The target is a sugar-phosphate isomerase of the RpiB/LacA/LacB family, from Bacteria candidate phyla.

Target sequence: MKKKINRIAMNKVFIASDHGGYNLKQLIISKMSSNQDFELIDLGPYVFDPTDDYPDYAFMLARKVACTNGSLGILVCRSGNGMSIAANKVKGVYASLCCYKDQAVKARQHNNSNVLCLDADYGGDDPLEIVKLFIESKFEENEVRHVRRFRKIQNFESQAGNND

Starting minibinder sequence: GFMRRLRRAIRNLRRAIPNPGDAENWIGFAMMMLAYAQEFFRKARKIADRKERRKALEIARASRESVITFLQAVSQ

Predicted structure:
Amino acid sequence: MKKKINRIAMNKVFIASDHGGYNLKQLIISKMSSNQDFELIDLGPYVFDPTDDYPDYAFMLARKVACTNGSLGILVCRSGNGMSIAANKVKGVYASLCCYKDQAVKARQHNNSNVLCLDADYGGDDPLEIVKLFIESKFEENEVRHVRRFRKIQNFESQAGNND
Amino acid sequence: GFMRRLRRAIRNLRRAIPNPGDAENWIGFAMMMLAYAQEFFRKARKIADRKERRKALEIARASRESVITFLQAVSQ
């Protein structure tokens, strides 16, 4: 009897977009859904809807990431700015807009970002490589300065009383 | 039918999501998706051209099915 290795459930990556990011989200899913190192979970939309609003998807995904230990999120829209702003309003979510590979690595390693925002229109690095590096990179938790700075963000977030 | 599958998806989500407030947030999002799908049906039925109406109804049905897809996905 062969043992089943169930490591995919421990590395969940959620992905969502608005209509502006829909095609890129579908491309990312098509290229990366069979990866054995993480489970890519599409939180929508599943049908192109030119009337959707990016904050709805940003808040929905951000809340799922915040309540799922060890998970990461990917949000895709045209500029990436709106998704980043909206996601960062959710407690426990630290979203980074990345147009280049080194930004994605540093967002993880230095800033402990748990949500990647992509600019579907930007002509930077290959978004598939940006996503790959964001997922693979880990927070430098032994680096005192990065931990100290991240803790300041968390403390400010807690003192603000979750502006509901 | 669809309503039976929807109720099952909601029941499964409530079992899978420990915090009841979080579960209700996901159900609320799903209901917004359902409202959009219902509007797609209403608009599609008013289209005069039979070929365009058929295409619009297919999109509306896919939008409605997306509600269940979402509930299953967010339950993970």

All structures and outcomes here are computed rather than measured, so read every effect on binding as a prediction.

## Trial 1: Phe70Leu and Val74Lys

Following Phe70Leu and Val74Lys, predicted affinity falls far below that of the starting design, which remains the baseline. On binder helix 3, Phe70 rests against target Tyr46 and Met60, while Val74 touches target Leu43 and Lys64 and forms a backbone hydrogen bond to that lysine. The variant cannot be placed reliably. Lost aromatic surface or repulsion between lysines could be responsible, but neither change is isolated.

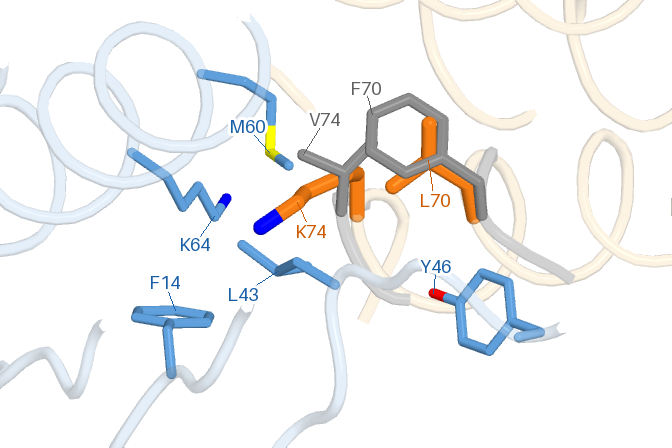
Phe70Leu and Val74Lys laid onto the baseline pose, with old side chains gray, new ones orange, and target residues, including Leu43, Tyr46, Met60 and Lys64, blue. Dashes in these pictures mark polar contacts in a single prediction; the text follows the consensus of the predictions, so the two can differ.

## Trial 2: Phe29Tyr and Phe40Tyr

Once Phe29Tyr and Phe40Tyr are introduced, the modeled interaction weakens greatly, and both are discarded. On binder helix 2, Phe29 lies against target Asp56, Tyr57 and Met60, and Phe40 against target Asp49. Each ring gains only a hydroxyl, yet no dependable binding arrangement emerges. This pair alone cannot show which hydroxyl matters.

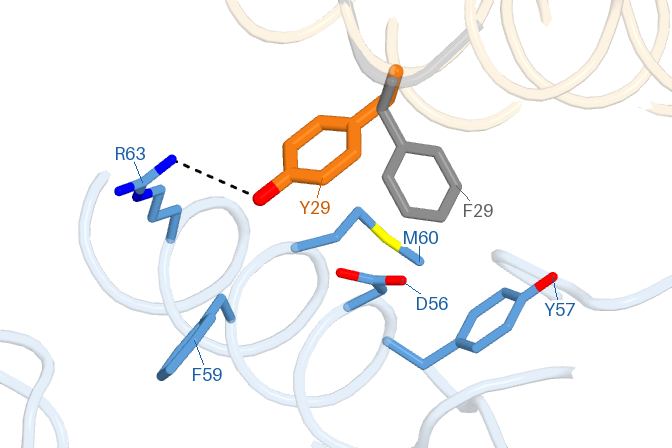
Phe29Tyr beside target Asp56, Tyr57, Phe59, Met60 and Arg63.

## Trial 3: Phe29Val

Calculations indicate that Phe29Val strongly disfavors complex formation, so the baseline stands. The variant's position on the target is uncertain. Valine is hydrophobic but short, and probably cannot cover target Asp56, Tyr57 and Met60 as the ring does.

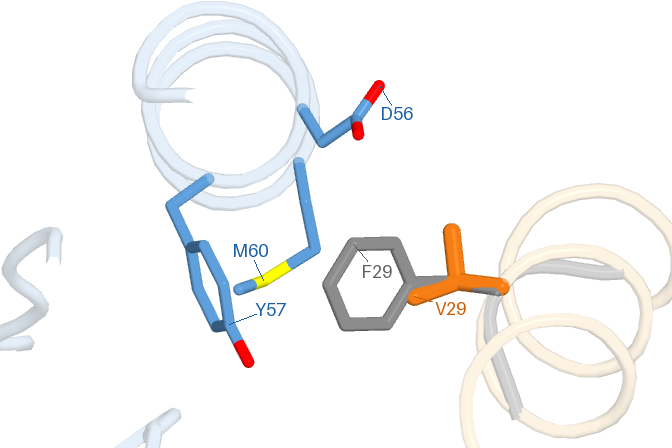
Phe29Val laid onto the baseline pose near target Asp56, Tyr57 and Met60.

## Trial 4: Phe29Tyr

With Phe29Tyr alone, the binder is predicted to grip the target far worse, again without a well-defined pose. This change is therefore sufficient for a loss like that in trial 2. Its hydroxyl may crowd the site or be buried without a partner. Binder Phe29 stays.

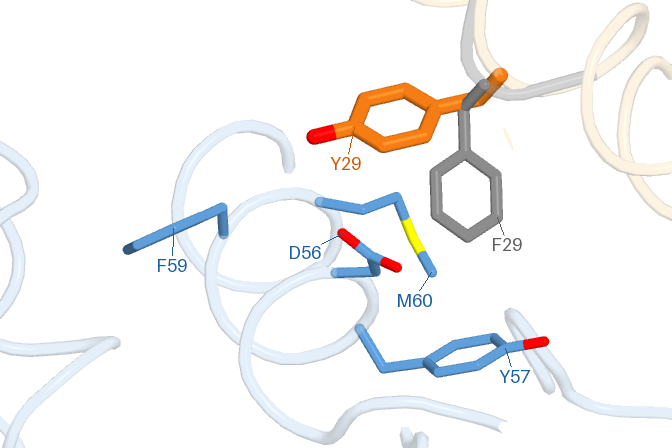
Phe29Tyr with target Asp56, Tyr57, Phe59 and Met60.

## Trial 5: Asn25Phe

Provided Asn25Phe is present, the binder's hold is expected to tighten. On helix 2, asparagine only grazes target Arg63, whereas phenylalanine lies against both Met60 and Arg63. Binder Asp22 also gains a salt bridge to that arginine, although binder Phe70 loses contact with target Tyr46. The ring plausibly buries the methionine and the arginine's hydrocarbon stem. This variant becomes the baseline.

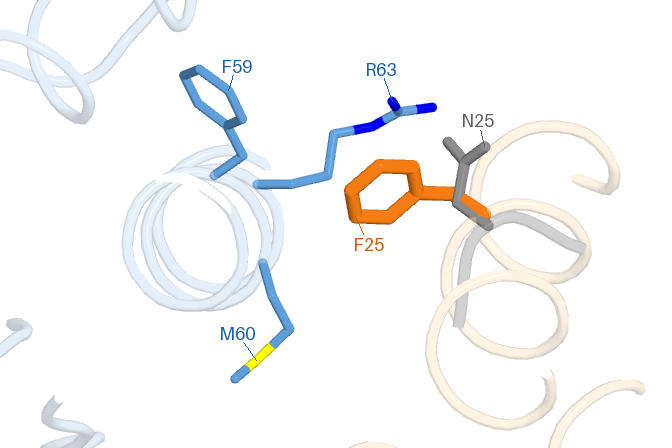
Asn25Phe beside target Phe59, Met60 and Arg63.

## Trial 6: Ser66Tyr

Predicted affinity decreases following Ser66Tyr, and the baseline is retained. On helix 3, serine touches target Tyr46; tyrosine reaches Val47 too, and binder Phe70 regains target Tyr46. However, binder Met32 and Phe40 leave target Asp56 and Asp49, respectively. Bulk on one helix may lever the other away.

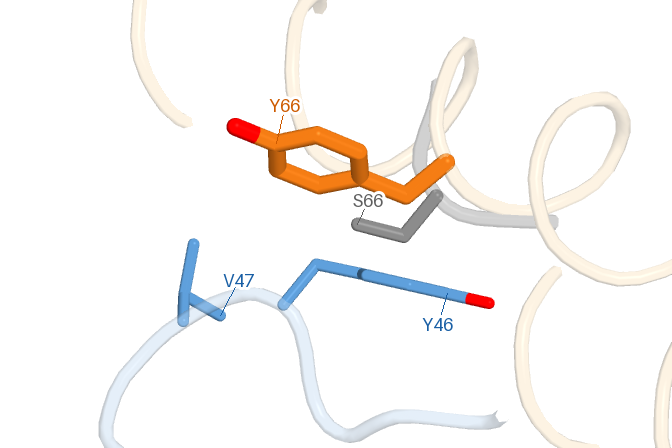
Ser66Tyr beside target Tyr46 and Val47.

## Trial 7: Ser66Phe

Once Ser66Phe is introduced, the computed interaction weakens sharply, so serine stays. The gains and losses seen with tyrosine recur, and binder Trp26 adds a hydrogen bond to the backbone of target Met60. Bulk again seems unwelcome, but the contacts do not explain the larger penalty.

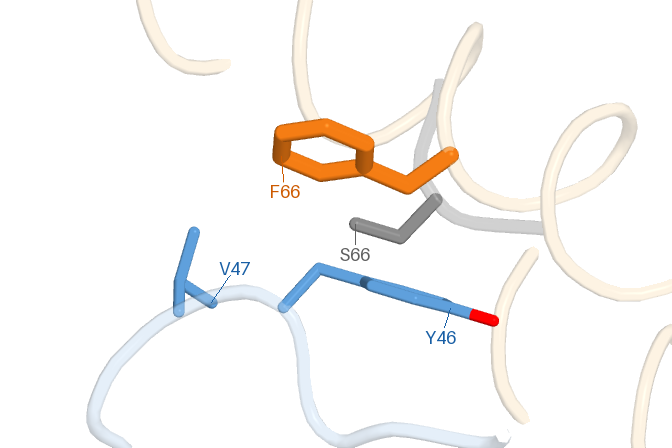
Ser66Phe with target Tyr46 and Val47.

## Trial 8: Phe25Met

In the calculations, Phe25Met strongly disfavors complex formation and is not kept. Methionine retains target Arg63 but misses Met60. Binder Asp22 loses its salt bridge and binder Val74 leaves target Leu43, while binder Tyr36 gains a hydrogen bond to target Asp56. A flexible chain apparently covers this patch less well than a flat ring.

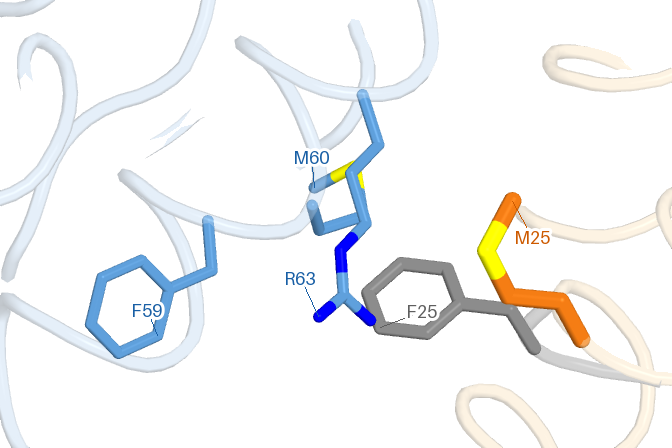
Phe25Met near target Phe59, Met60 and Arg63.

## Trial 9: Phe70Trp

With Phe70Trp, the modeled grip worsens, leaving the baseline unchanged. Phenylalanine here touches target Met60; tryptophan adds target Leu43 and Tyr46 and hydrogen-bonds to the Leu43 backbone. These richer contacts do not account for the decline, though fitting the larger ring may impose strain.

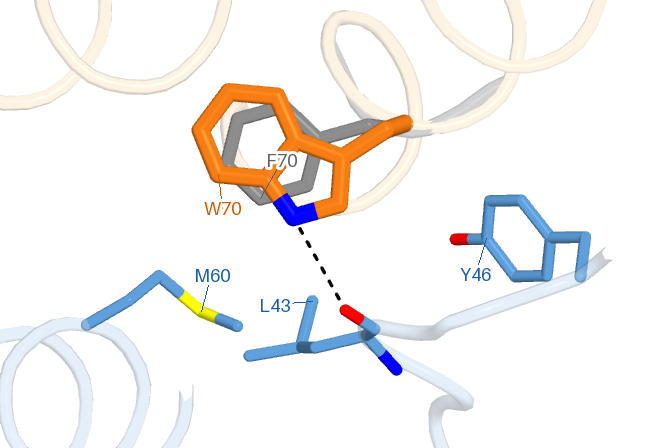
Phe70Trp among target Leu43, Tyr46 and Met60.

## Trial 10: Phe25Trp

When Phe25Trp is present, the binder's hold is expected to loosen. Both rings contact target Met60 and Arg63, but with tryptophan, binder Val74 loses target Leu43, perhaps because the binder shifts. Phenylalanine stays, apparently fitting better than asparagine, methionine or tryptophan.

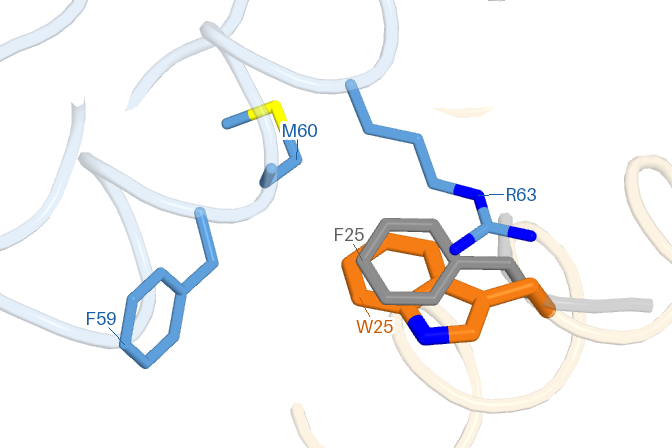
Phe25Trp beside target Phe59, Met60 and Arg63.

## Trial 11: Gln76Leu

Following Gln76Leu, predicted affinity is roughly maintained, and the baseline keeps glutamine. At the binder's C-terminus, either residue touches target Ile41 and makes a backbone hydrogen bond to target Lys12. Leucine loses a backbone bond to target Lys64, while binder Phe70 regains target Tyr46. The glutamine amide thus appears dispensable.

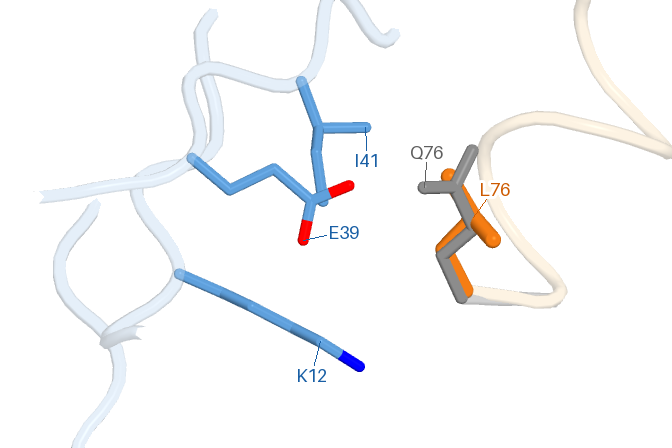
Gln76Leu near target Lys12, Glu39 and Ile41.

## Trial 12: Phe70Asp

Once Phe70Asp is introduced, the predicted interaction weakens severely, and the change is dropped. No reliable pose is found. Replacing the ring against target Met60 with a short, charged group probably sacrifices hydrophobic burial, and a carboxylate is costly to remove from water.

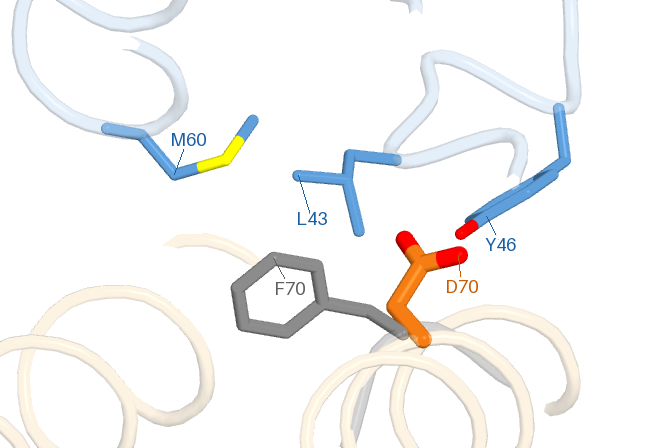
Phe70Asp laid onto the baseline pose near target Leu43, Tyr46 and Met60.

## Trial 13: Trp26Asp

Calculations indicate that Trp26Asp disfavors complex formation, so the baseline stands. On helix 2, tryptophan covers target Met60, Arg63 and Lys64; aspartate trades this for a salt bridge with Lys64. Binder Val74 also leaves target Leu43, and binder Gln76 loses its backbone bond to target Lys64. The charge pair seemingly cannot repay the lost packing.

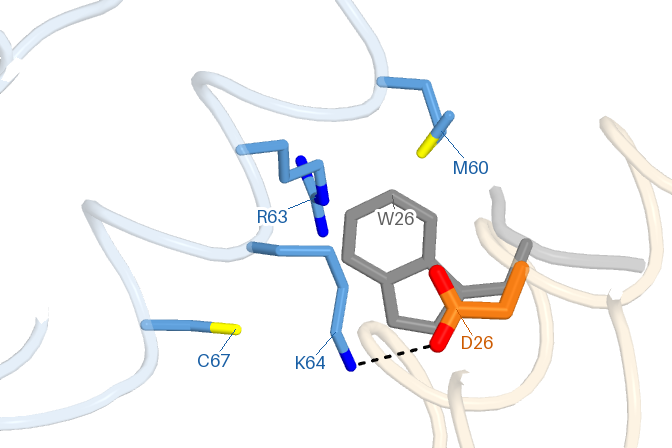
Trp26Asp with target Met60, Arg63, Lys64 and Cys67.

## Trial 14: Met32Arg

With Met32Arg, the binder is predicted to grip worse, and methionine stays. On helix 2, methionine leans against target Asp56, whereas arginine finds no lasting partner despite its complementary charge. Binder Tyr36 replaces Phe40 against target Asp49 and hydrogen-bonds to it. A nearby opposite charge does not guarantee a salt bridge.

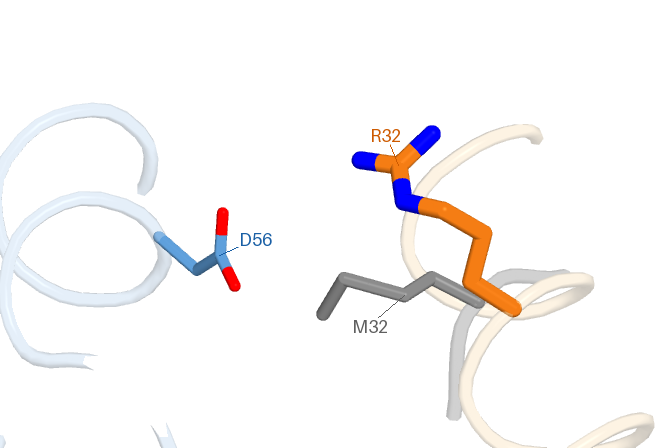
Met32Arg near target Asp56.

## Trial 15: Ala62Phe and Gln76Tyr

Provided Ala62Phe and Gln76Tyr are present, the computed hold loosens; neither is carried forward. On binder helix 3, Ala62 scarcely reaches target Val47, while phenylalanine meets both Tyr46 and Val47. Binder Phe70 also regains target Tyr46. Binder Tyr76 keeps target Ile41 and the backbone bond to Lys64, but loses the bond to target Lys12. That loss or crowding at position 62 could be responsible.

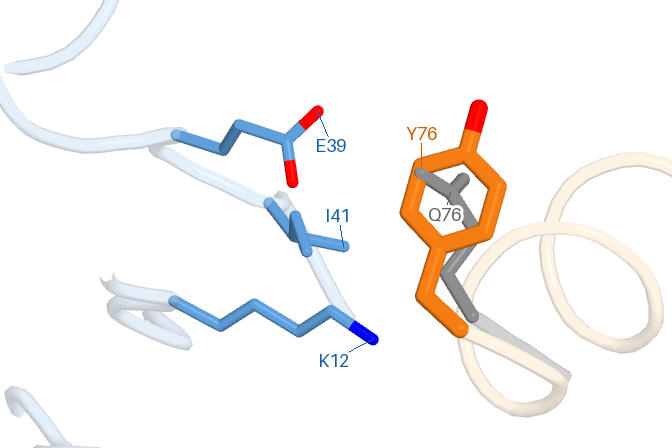
Gln76Tyr beside target Lys12, Glu39 and Ile41.

## Trial 16: Tyr36Lys and Ile59Tyr

Following Tyr36Lys and Ile59Tyr, predicted affinity increases, and both enter the baseline. The old residues merely brush target Asp56 and Val47, respectively. On binder helix 2, Lys36 now forms a salt bridge with target Asp49 and hydrogen-bonds to the side chain and backbone of target Thr51. On helix 3, binder Tyr59 lies against target Val47 and Phe48 and hydrogen-bonds to the Phe48 backbone. Binder Phe40 loses target Asp49. Both changes appear to suit this partly polar, partly hydrophobic loop, but their contributions cannot be separated.

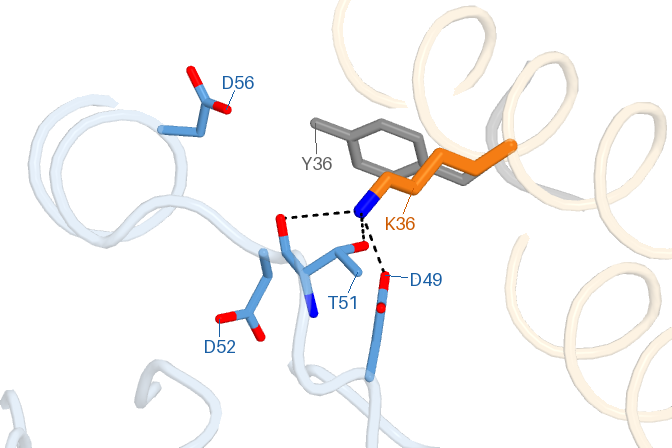
Tyr36Lys with target Asp49, Thr51, Asp52 and Asp56.

## Trial 17: Trp26Phe

Once Trp26Phe is introduced, the modeled interaction strengthens. In the current baseline, tryptophan contacts target Arg63, Lys64 and Cys67; phenylalanine keeps these and adds Met60. Binder Gly21 gains a backbone hydrogen bond to target Arg63, and binder Asp22 reaches target Cys67. The smaller ring may let helix 2 settle closer while preserving the packing that aspartate loses. This variant becomes the baseline.

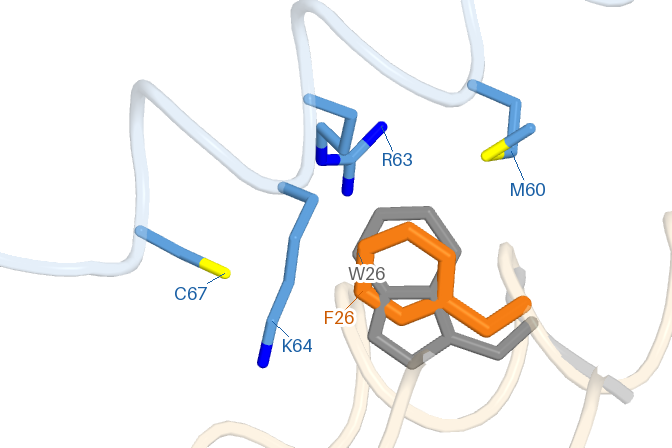
Trp26Phe beside target Met60, Arg63, Lys64 and Cys67.

## Trial 18: Phe25Leu and Ser66Ile

Calculations indicate that Phe25Leu with Ser66Ile strongly disfavors complex formation, so neither is kept. Binder Phe25 now spans target Phe59, Met60 and Arg63, but leucine retains only Arg63. Isoleucine adds target Val47 to serine's contact with Tyr46. The new contacts of binder Gly21 and Asp22 disappear, as does the bond from binder Lys36 to the target Thr51 backbone. Earlier trials at both positions suggest that either change could contribute.

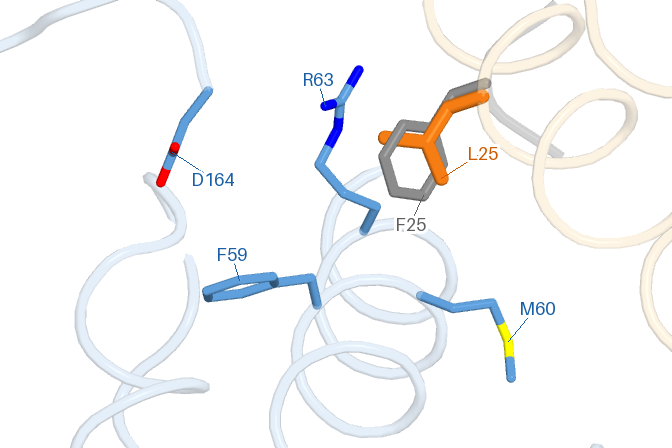
Phe25Leu near target Phe59, Met60 and Arg63.

## The resulting design

The best design comes from trial 17 and carries Asn25Phe, Trp26Phe, Tyr36Lys and Ile59Tyr. Its predicted binding is far better than that of the starting design.

Final sequence: GFMRRLRRAIRNLRRAIPNPGDAEFFIGFAMMMLAKAQEFFRKARKIADRKERRKALEYARASRESVITFLQAVSQ

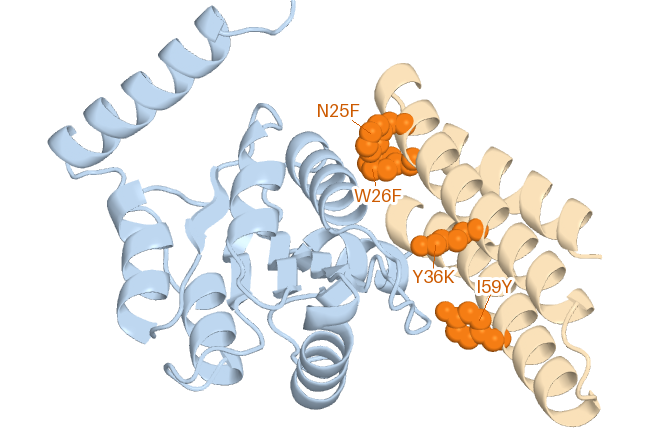
The whole final complex, with the target pale blue, the binder pale orange, and side chains that differ from the start as orange spheres.

The predictions favor phenylalanines at binder positions 25, 26, 29 and 70, gathered around target Met60 and covering its helix from Asp56 to Cys67. At the edge of this cluster, binder Asp22 pairs with target Arg63, and binder Met32 rests on target Asp56. Against the target loop from Val47 to Thr51, they favor binder Lys36 and Tyr59, tested only together, which supply a positive charge and a hydrogen-bonding ring. Binder Ser66 and Thr69 offer small side chains to target Tyr46, and binder Val74 meets target Leu43 and Lys64. Position 76 hydrogen-bonds through its backbone and accepts glutamine or leucine.

The predictions disfavor tryptophan in place of phenylalanine at binder positions 25, 26 and 70, methionine at 25, tyrosine or valine at 29, and aromatic bulk at 66. They also disfavor trading packing for charge at 26, 32 or 70. In these models, a close fit across both binder helices matters more than extra contacts at any one position.